The starting design is an antibody Fv directed at a DUF742 domain-containing protein from Nonomuraea, and it rests on this target through its light chain. No laboratory measurements are involved: all structures and binding effects here are computed predictions.

Target sequence: MATVRAIGDPPGELGPEQQLILRAAREPISLADLAVELDLPVGVVRVLLGDMRDHGLISVTSPSAGGARSNERILKEVINGLRAL

Starting design: VH: DVQLQESGPSLVKPSQTLSLTCSVTGDSVASDVWSWIRKFPGNRLEYMGYVDYDGDTYYNPSLKSRISITRDTSKNQYYLDLNSVTTEDTATYYCANLDLGYWGQGTLVTVSA VL: DIVLTQSPATLSVTPGNSVSLSCRASQSISILLHWYQQKSHESPRLLIKYASIRVSGIPSRFRGRGRGTRFRLSINSVETEDFGMYFCQQSNRLPLTFGGGTKLEIK

Modelled complex:
Amino acid sequence: MATVRAIGDPPGELGPEQQLILRAAREPISLADLAVELDLPVGVVRVLLGDMRDHGLISVTSPSAGGARSNERILKEVINGLRAL
Amino acid sequence: DVQLQESGPSLVKPSQTLSLTCSVTGDSVASDVWSWIRKFPGNRLEYMGYVDYDGDTYYNPSLKSRISITRDTSKNQYYLDLNSVTTEDTATYYCANLDLGYWGQGTLVTVSA
Amino acid sequence: DIVLTQSPATLSVTPGNSVSLSCRASQSISILLHWYQQKSHESPRLLIKYASIRVSGIPSRFRGRGRGTRFRLSINSVETEDFGMYFCQQSNRLPLTFGGGTKLEIK
Repeated sequence: MATVRAIGDPPGELGPEQQLILRAAREPISLADLAVELDLPVGVVRVLLGDMRDHGLISVTSPSAGGARSNERILKEVINGLRAL
Repeated sequence: DVQLQESGPSLVKPSQTLSLTCSVTGDSVASDVWSWIRKFPGNRLEYMGYVDYDGDTYYNPSLKSRISITRDTSKNQYYLDLNSVTTEDTATYYCANLDLGYWGQGTLVTVSA
Repeated sequence: DIVLTQSPATLSVTPGNSVSLSCRASQSISILLHWYQQKSHESPRLLIKYASIRVSGIPSRFRGRGRGTRFRLSINSVETEDFGMYFCQQSNRLPLTFGGGTKLEIK
């Protein structure tokens, strides 16, 4: 189960979904818990987290001891979760 | 079902304050984010601002310091005040919960001498 | 501010035919694009959230897609109740902004 953590304080001009994500992720939080807490579809959260990480707004931490392979699998599931839609 | 309804004057003179009320039923004003949007002649929509569940506000910089959004959670209402209006503020004003997609019916406010 | 450009401004269609409406953003907005319908003398009705997710009760003939700067709303087999204005709205950045709209009218 990957956890998400905000990097620094949220910029003031981000839209409401991204602001909510950054506020809820001030402490490490799982994708599933984040989606529930914010009442956002898991697929939406996955896409936003991918984009937000790519822009340096969050970090994703894997609990797996397996290193890069475990991180790639978890990250792949987050990014590709929208295919199930 | 959530319903929103705007109320207030339909005619305001230039330099006065436009004051509108949004009455909400079916949801709590205290527990959600509530917005004001206006639609100008010619179908241009402008987001004005919100008040959130903590009572914090956001105002569109285009309105500068003319706008105030407040709430009264005991009446389940929230309010728009727009100061120093001009004829350019003539529009249909909507209250809305944009996340849920609920809008009031809209109220036309004309600013005229 | 993020500018949303909708095209075409007016789209004439015979009921039963399918249409596609375009919304282009001036910068990437990820999937934070929403679609509304507004008929004459009615309030806006939310159809699609987050580019592609139909709101409960919206018929399956409405389908949204897109990511980044280019988004489309498709209506398969247009019905007579579908005529009216369609707006896109972004929530990536404050202030929230709306497109100029597409009028869907009977041919």

Numbering is sequential along each chain. Binder residues are marked HC (heavy chain) or LC (light chain), and unmarked residues are the target's.

CDR-L3 follows a target loop into the start of a helix. LC Leu94 and LC Asn92 form backbone hydrogen bonds with Glu13 and Gly15, LC Asn92 also bonds to Gln18, and LC Ser91 bonds to Glu17. CDR-L1 and CDR-L2 cover a hydrophobic patch of Leu40, Val44, Val47 and Leu48. At its edge, Asp51 takes a hydrogen bond from LC Ser30 and a salt bridge from the framework's LC Arg67. This design is the first lead, and each mutant is built on and compared with the current lead.

## Mutant 1

LC L32K ranks far worse than the starting design. The leucine, in CDR-L1, lies against Glu17, Gln18 and Leu48, whereas the lysine version has no reliable placement on the target. Despite the nearby glutamate, a charge is probably costly beside hydrophobic Leu48.

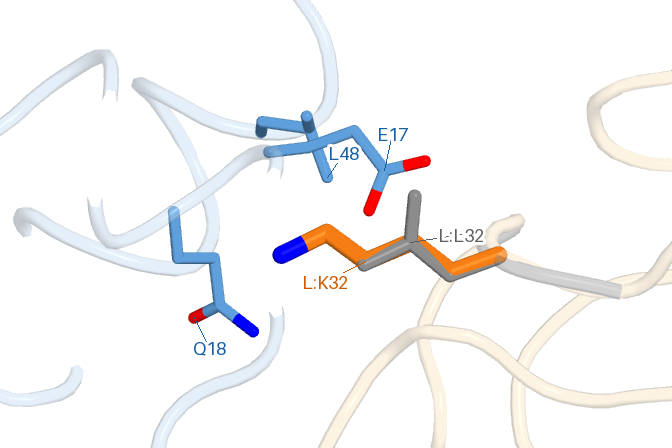
LC L32K near Glu17, Gln18 and Leu48, overlaid on the earlier pose, with the old side chain gray, the new one orange and target residues blue. Throughout, dashed lines are the polar contacts of just the one model drawn; a bond that most other predictions lack is treated as absent in the text.

## Mutant 2

With LC S91D/N92G, the design ranks far worse. The model cannot dock it with confidence. Aspartate would put a negative charge where serine bonds to Glu17, and glycine removes the amide that reaches Gln18. Either could be responsible.

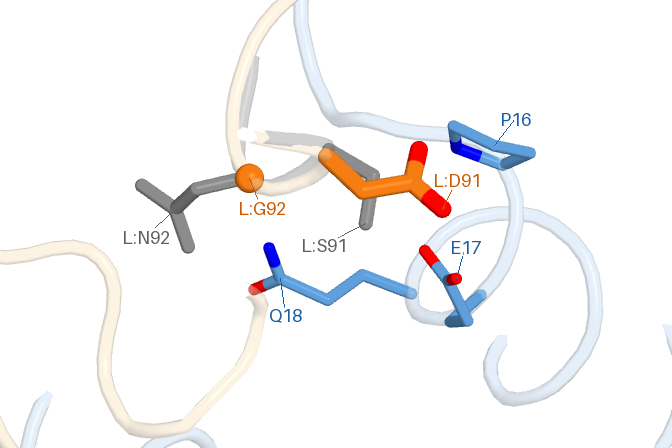
LC S91D/N92G overlaid on the earlier pose, with Pro16, Glu17 and Gln18.

## Mutant 3

LC L32M ranks worse. Methionine keeps the contacts with Glu17 and Leu48 but loses Gln18. Around it, HC Tyr53 gains Leu20, LC Leu96 replaces LC Ser91 against Pro16, and HC Asp99 comes close to the like-charged Glu17. A flexible, unbranched chain seems to fit this spot less well than leucine.

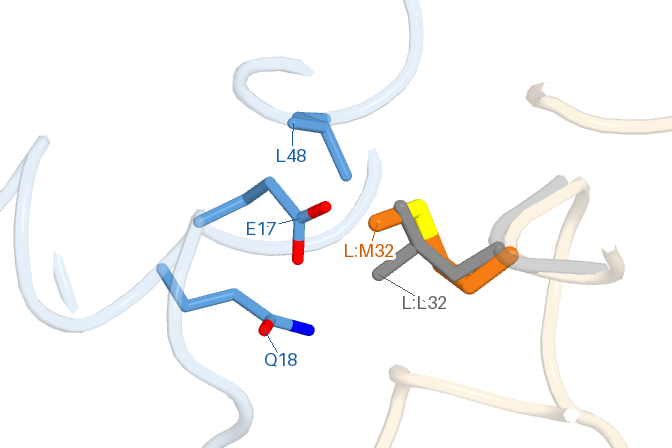
LC L32M with Glu17, Gln18 and Leu48.

## Mutant 4

The CDR-L1 pair LC S30G/I31L also ranks worse. Leucine covers Val44 and Val47 as isoleucine does, but glycine has no hydroxyl for Asp51, and the LC Arg67 salt bridge goes too. A new hydrogen bond from LC Arg93 to Gln18 apparently does not compensate.

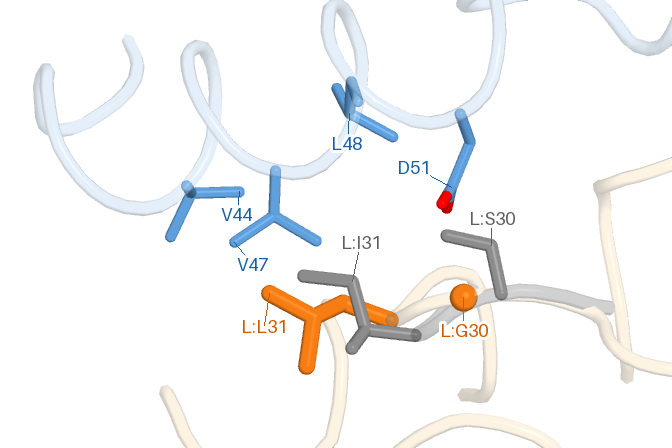
LC S30G/I31L with Val44, Val47, Leu48 and Asp51.

## Mutant 5

LC I53W/R93S ranks worse than the current lead. The binder settles in a different pose: CDR-L2's LC position 53 leaves Val44, and its tryptophan lies against Leu14, Gln18, Asp51, Met52 and His55. Serine loses the arginine's contact with Leu14. The large ring may not fit the original arrangement, though it is not tested alone.

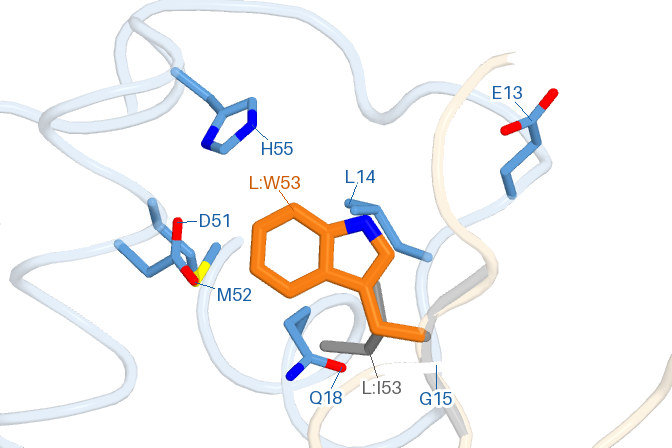
LC I53W with Glu13, Leu14, Gly15, Gln18, Asp51, Met52 and His55, the old binder overlaid on the new pose.

## Mutant 6

LC L32F/N92D ranks far worse. No trustworthy pose emerges. Phenylalanine may be too bulky for the leucine's place, while aspartate trades a hydrogen-bond donor by Gln18 for a negative charge on an already acidic surface.

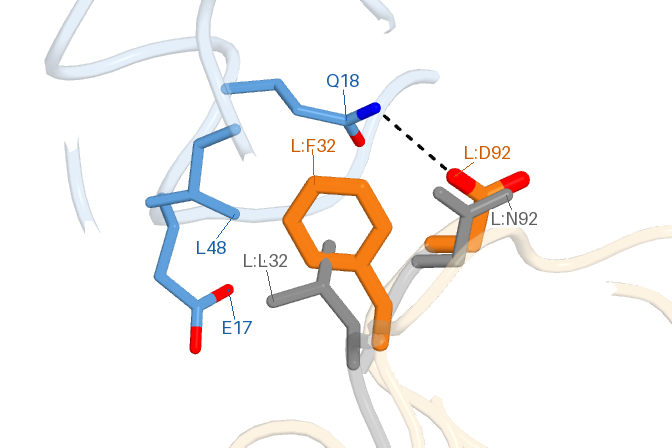
LC L32F/N92D with Glu17, Gln18 and Leu48.

## Mutant 7

LC S30I/H34N ranks about level with the current lead, which stays. Isoleucine rests against Asp51 in place of the hydrogen bond, and asparagine loses the histidine's faint touch on Glu17. The LC Arg67 salt bridge and LC Leu32's contact with Gln18 also disappear. These losses do not explain the tie, but it suggests the polar bonds to Asp51 are dispensable in some settings.

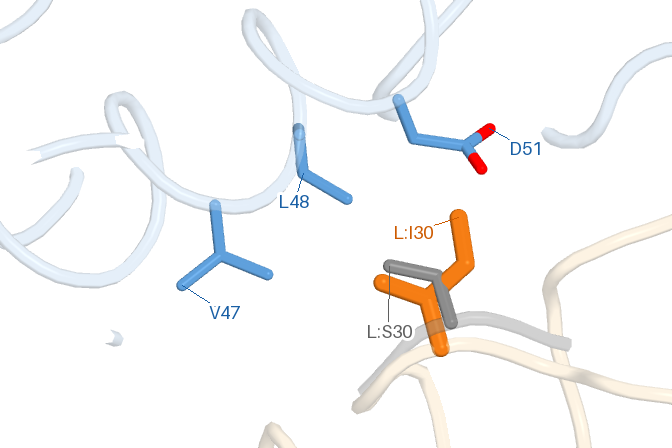
LC S30I with Val47, Leu48 and Asp51.

## Mutant 8

For LC N92S/L94G, the ranking is far worse. Both original residues bond to the target loop's backbone, and without them the pose is uncertain. Serine may be too short to reach Gln18, and glycine may loosen CDR-L3.

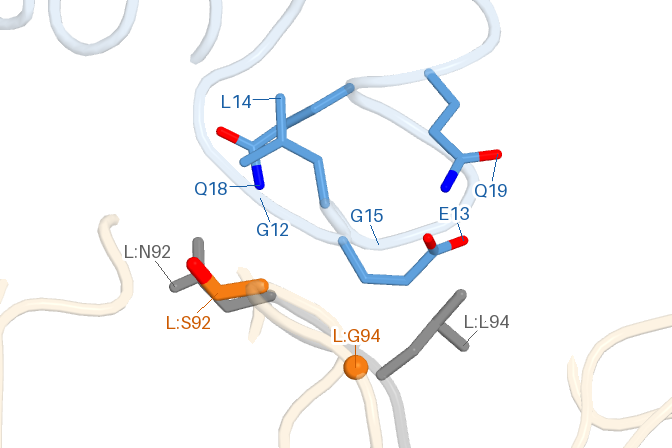
LC N92S/L94G with the target stretch Gly12 to Gly15, Gln18 and Gln19.

## Mutant 9

LC R93K/L94N ranks worse. Asparagine preserves the backbone bond to Glu13, but lysine only grazes the loop where arginine lies against Leu14. Keeping the positive charge is not enough in this pair, perhaps because packing matters too.

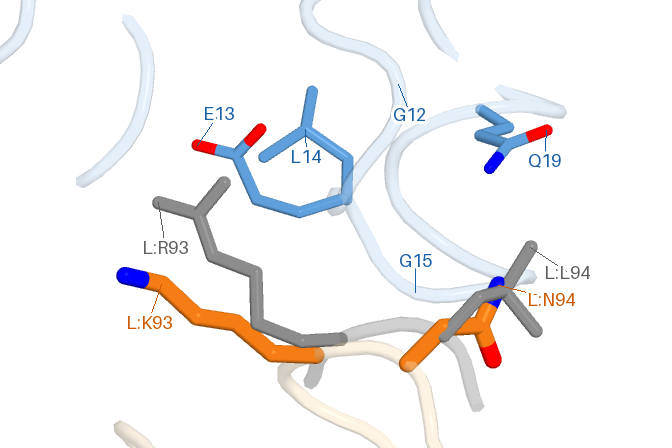
LC R93K/L94N with Gly12 to Gly15 and Gln19.

## Mutant 10

HC L98Y with LC S91T ranks better and becomes the current lead. In CDR-H3, tyrosine reaches Pro16, where leucine has no lasting target contact. Threonine retains the serine's Pro16 contact and Glu17 hydrogen bond. Aromatic rings stack well on proline, which could explain the gain, although the edits are not separated.

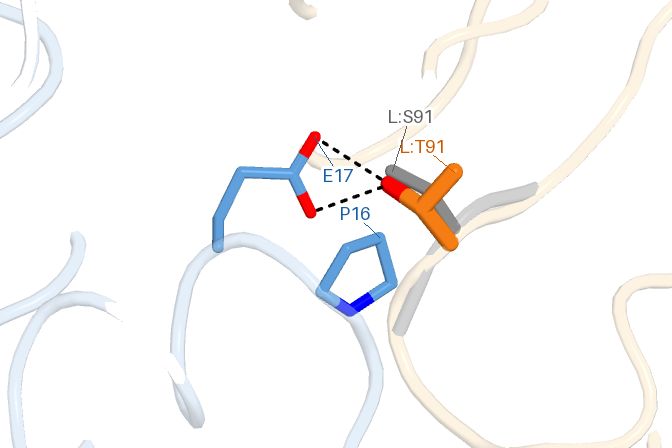
LC S91T with Pro16 and Glu17.

## Mutant 11

HC Y98H with LC R93E ranks far worse than the new lead. The smaller histidine ring scarcely reaches Pro16. Glutamate gives up the arginine's packing on Glu13 and Leu14, and its charge may be repelled by Glu13.

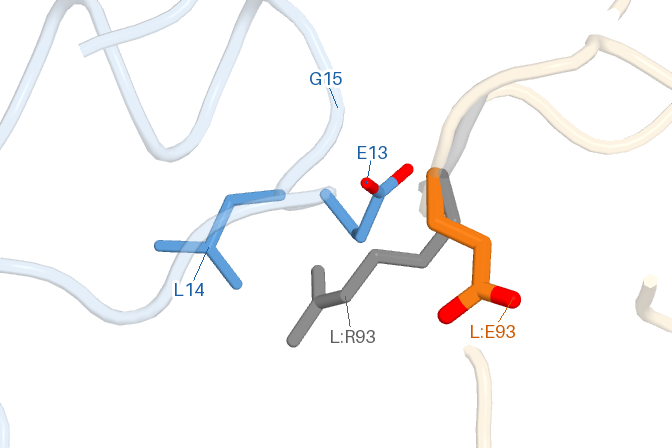
LC R93E with Glu13, Leu14 and Gly15, the old binder overlaid on the new pose.

## Mutant 12

LC I53V/N92R ranks worse. Valine only brushes Val44, as isoleucine does in this lead. Arginine keeps the backbone bond to Gly15 but lies against Gln18 without hydrogen bonding, and LC Arg93 loses Leu14. The missing bonds to Gln18 are the likelier cause.

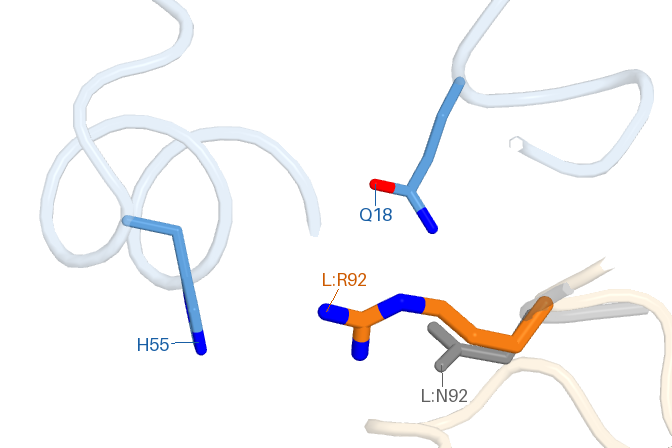
LC N92R with Gln18 and His55.

## Mutant 13

The ranking is far worse with LC S30N/L32P. The model finds no dependable binding pose. Proline removes the leucine side chain from Leu48 and may distort CDR-L1, while the effect of asparagine by Asp51 cannot be separated out.

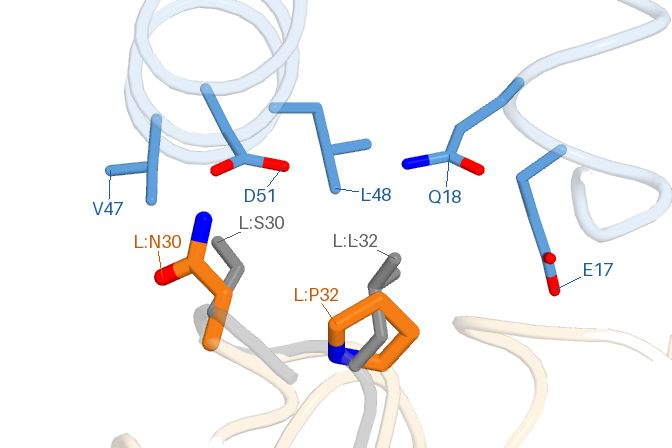
LC S30N/L32P with Glu17, Gln18, Val47, Leu48 and Asp51.

## Mutant 14

LC L94Y ranks better and is carried forward. The backbone bond to Glu13 remains, while the side-chain packing moves from Glu13 to Leu14, Gly15 and Pro16. This single edit earns the credit, probably because a flat ring can lie along the exposed glycine and proline.

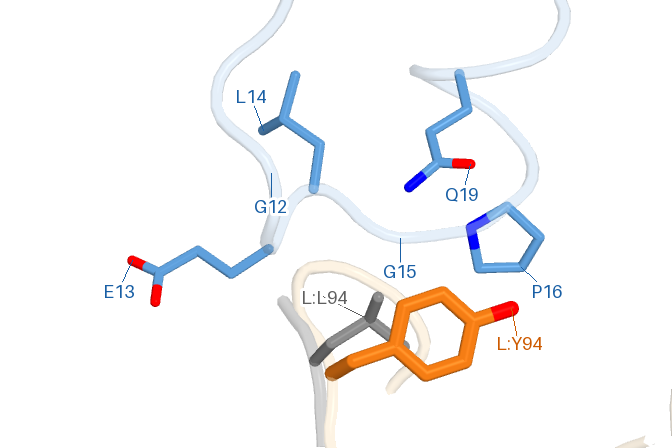
LC L94Y with Gly12 to Pro16 and Gln19.

## Mutant 15

LC L32Y/T91S ranks far worse. Both positions keep their target partners, and HC Tyr53 gains Arg23, but LC Ile31 loses Val44 and LC Arg93 loses Glu13. These shifts hardly explain so large a drop. Tyrosine may crowd the interface, though the return to serine could contribute.

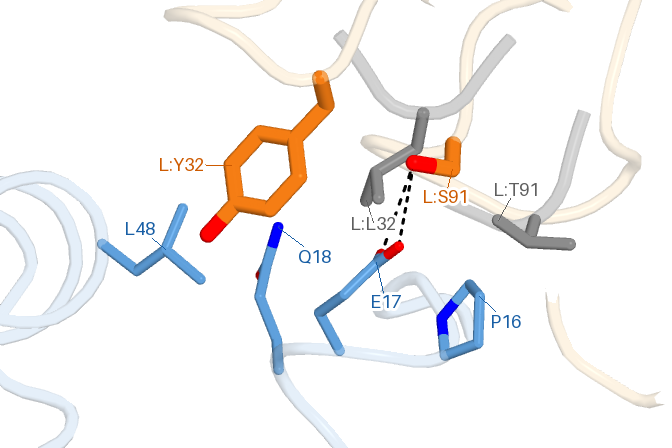
LC L32Y/T91S with Pro16, Glu17, Gln18 and Leu48.

## Mutant 16

In CDR-L2, LC Y50L/A51D ranks better and takes over as the current lead. Leucine keeps the tyrosine's packing on Glu17, Leu40 and Val44 but not its hydrogen bond to Glu17, which now bonds to LC His34. LC Asp51, like the alanine it replaces, makes no consistent target contact.

HC Tyr53 gains Arg23 and HC Asp99 nears Glu17, while LC Leu32 loses Glu17 and LC Thr91 loses Pro16. The smaller leucine may let the interface settle more favorably, but an indirect effect of the aspartate remains possible.

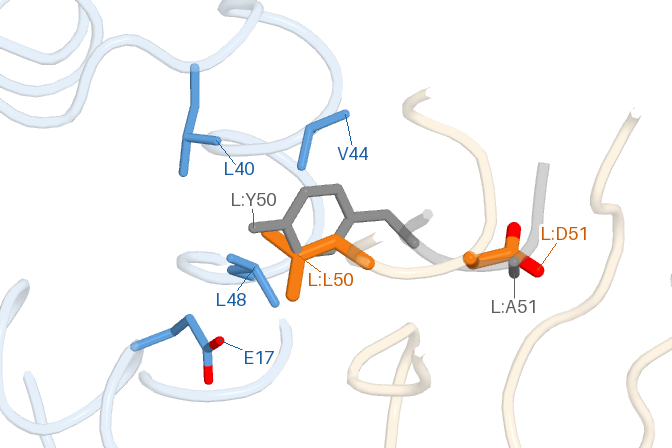
LC Y50L/A51D with Glu17, Leu40, Val44 and Leu48.

## Mutant 17

HC D99L with LC I53V leaves the ranking essentially unchanged, and neither edit is kept. Leucine removes the like charge beside Glu17 and packs on Pro16 and Glu17, while valine keeps Pro41 and Val44. LC Leu32 regains Glu17 and LC Thr91 regains Pro16, but HC Tyr53 loses Arg23. The gains and losses may cancel.

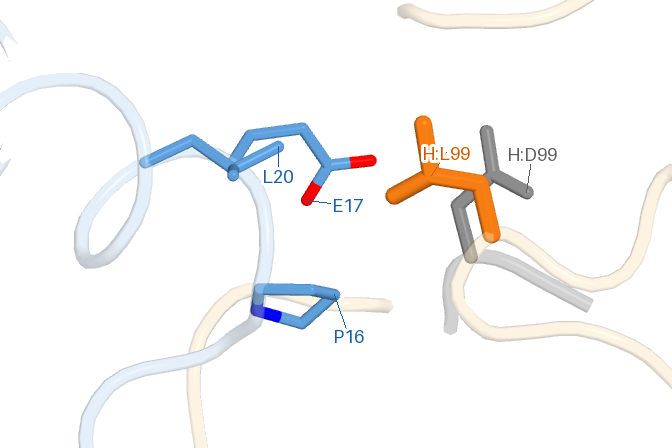
HC D99L with Pro16, Glu17 and Leu20.

## The final design

The best design is mutant 16, carrying HC L98Y and LC Y50L/A51D/S91T/L94Y. It ranks far better than the start, and its interface is predicted with confidence.

Final sequence: VH: DVQLQESGPSLVKPSQTLSLTCSVTGDSVASDVWSWIRKFPGNRLEYMGYVDYDGDTYYNPSLKSRISITRDTSKNQYYLDLNSVTTEDTATYYCANYDLGYWGQGTLVTVSA VL: DIVLTQSPATLSVTPGNSVSLSCRASQSISILLHWYQQKSHESPRLLIKLDSIRVSGIPSRFRGRGRGTRFRLSINSVETEDFGMYFCQQTNRYPLTFGGGTKLEIK

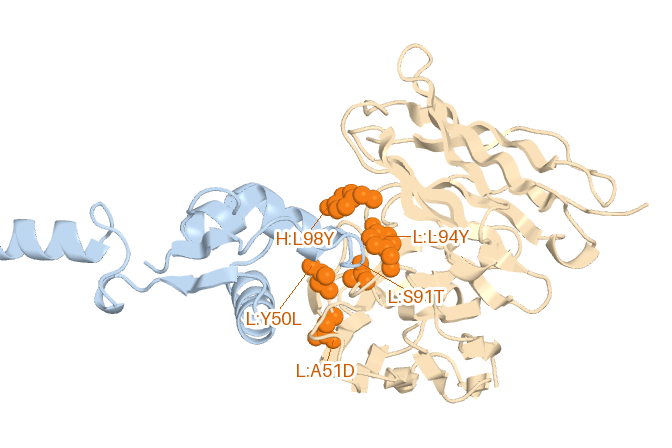
The final complex, with the target pale blue, the binder pale orange and side chains that differ from the start as orange spheres.

## What this target wants

The predictions favor aromatic cover around Leu14 to Pro16, from LC Tyr94 and probably HC Tyr98, with CDR-L3's backbone bonds to Glu13 and Gly15 intact. They favor hydrogen-bond donors for Glu17 (LC Thr91 and LC His34) and an asparagine at LC 92 for Gln18. Every mutant replacing LC Asn92 or LC Arg93 ranks worse, though each carries a second edit.

On the hydrophobic patch, the favored side chains are medium-sized and aliphatic: LC Ile31, LC Leu50, isoleucine or valine at LC 53, and especially LC Leu32, where no replacement tried holds up. At the margins, LC Ser30 and LC Arg67 meet Asp51 and HC Tyr53 meets Arg23, but these contacts appear more flexible.

The predictions disfavor lysine, methionine, rings or proline at LC 32, glycine in the contacting loops, and new acidic residues at LC 91 to 93, although much of that evidence comes from paired edits.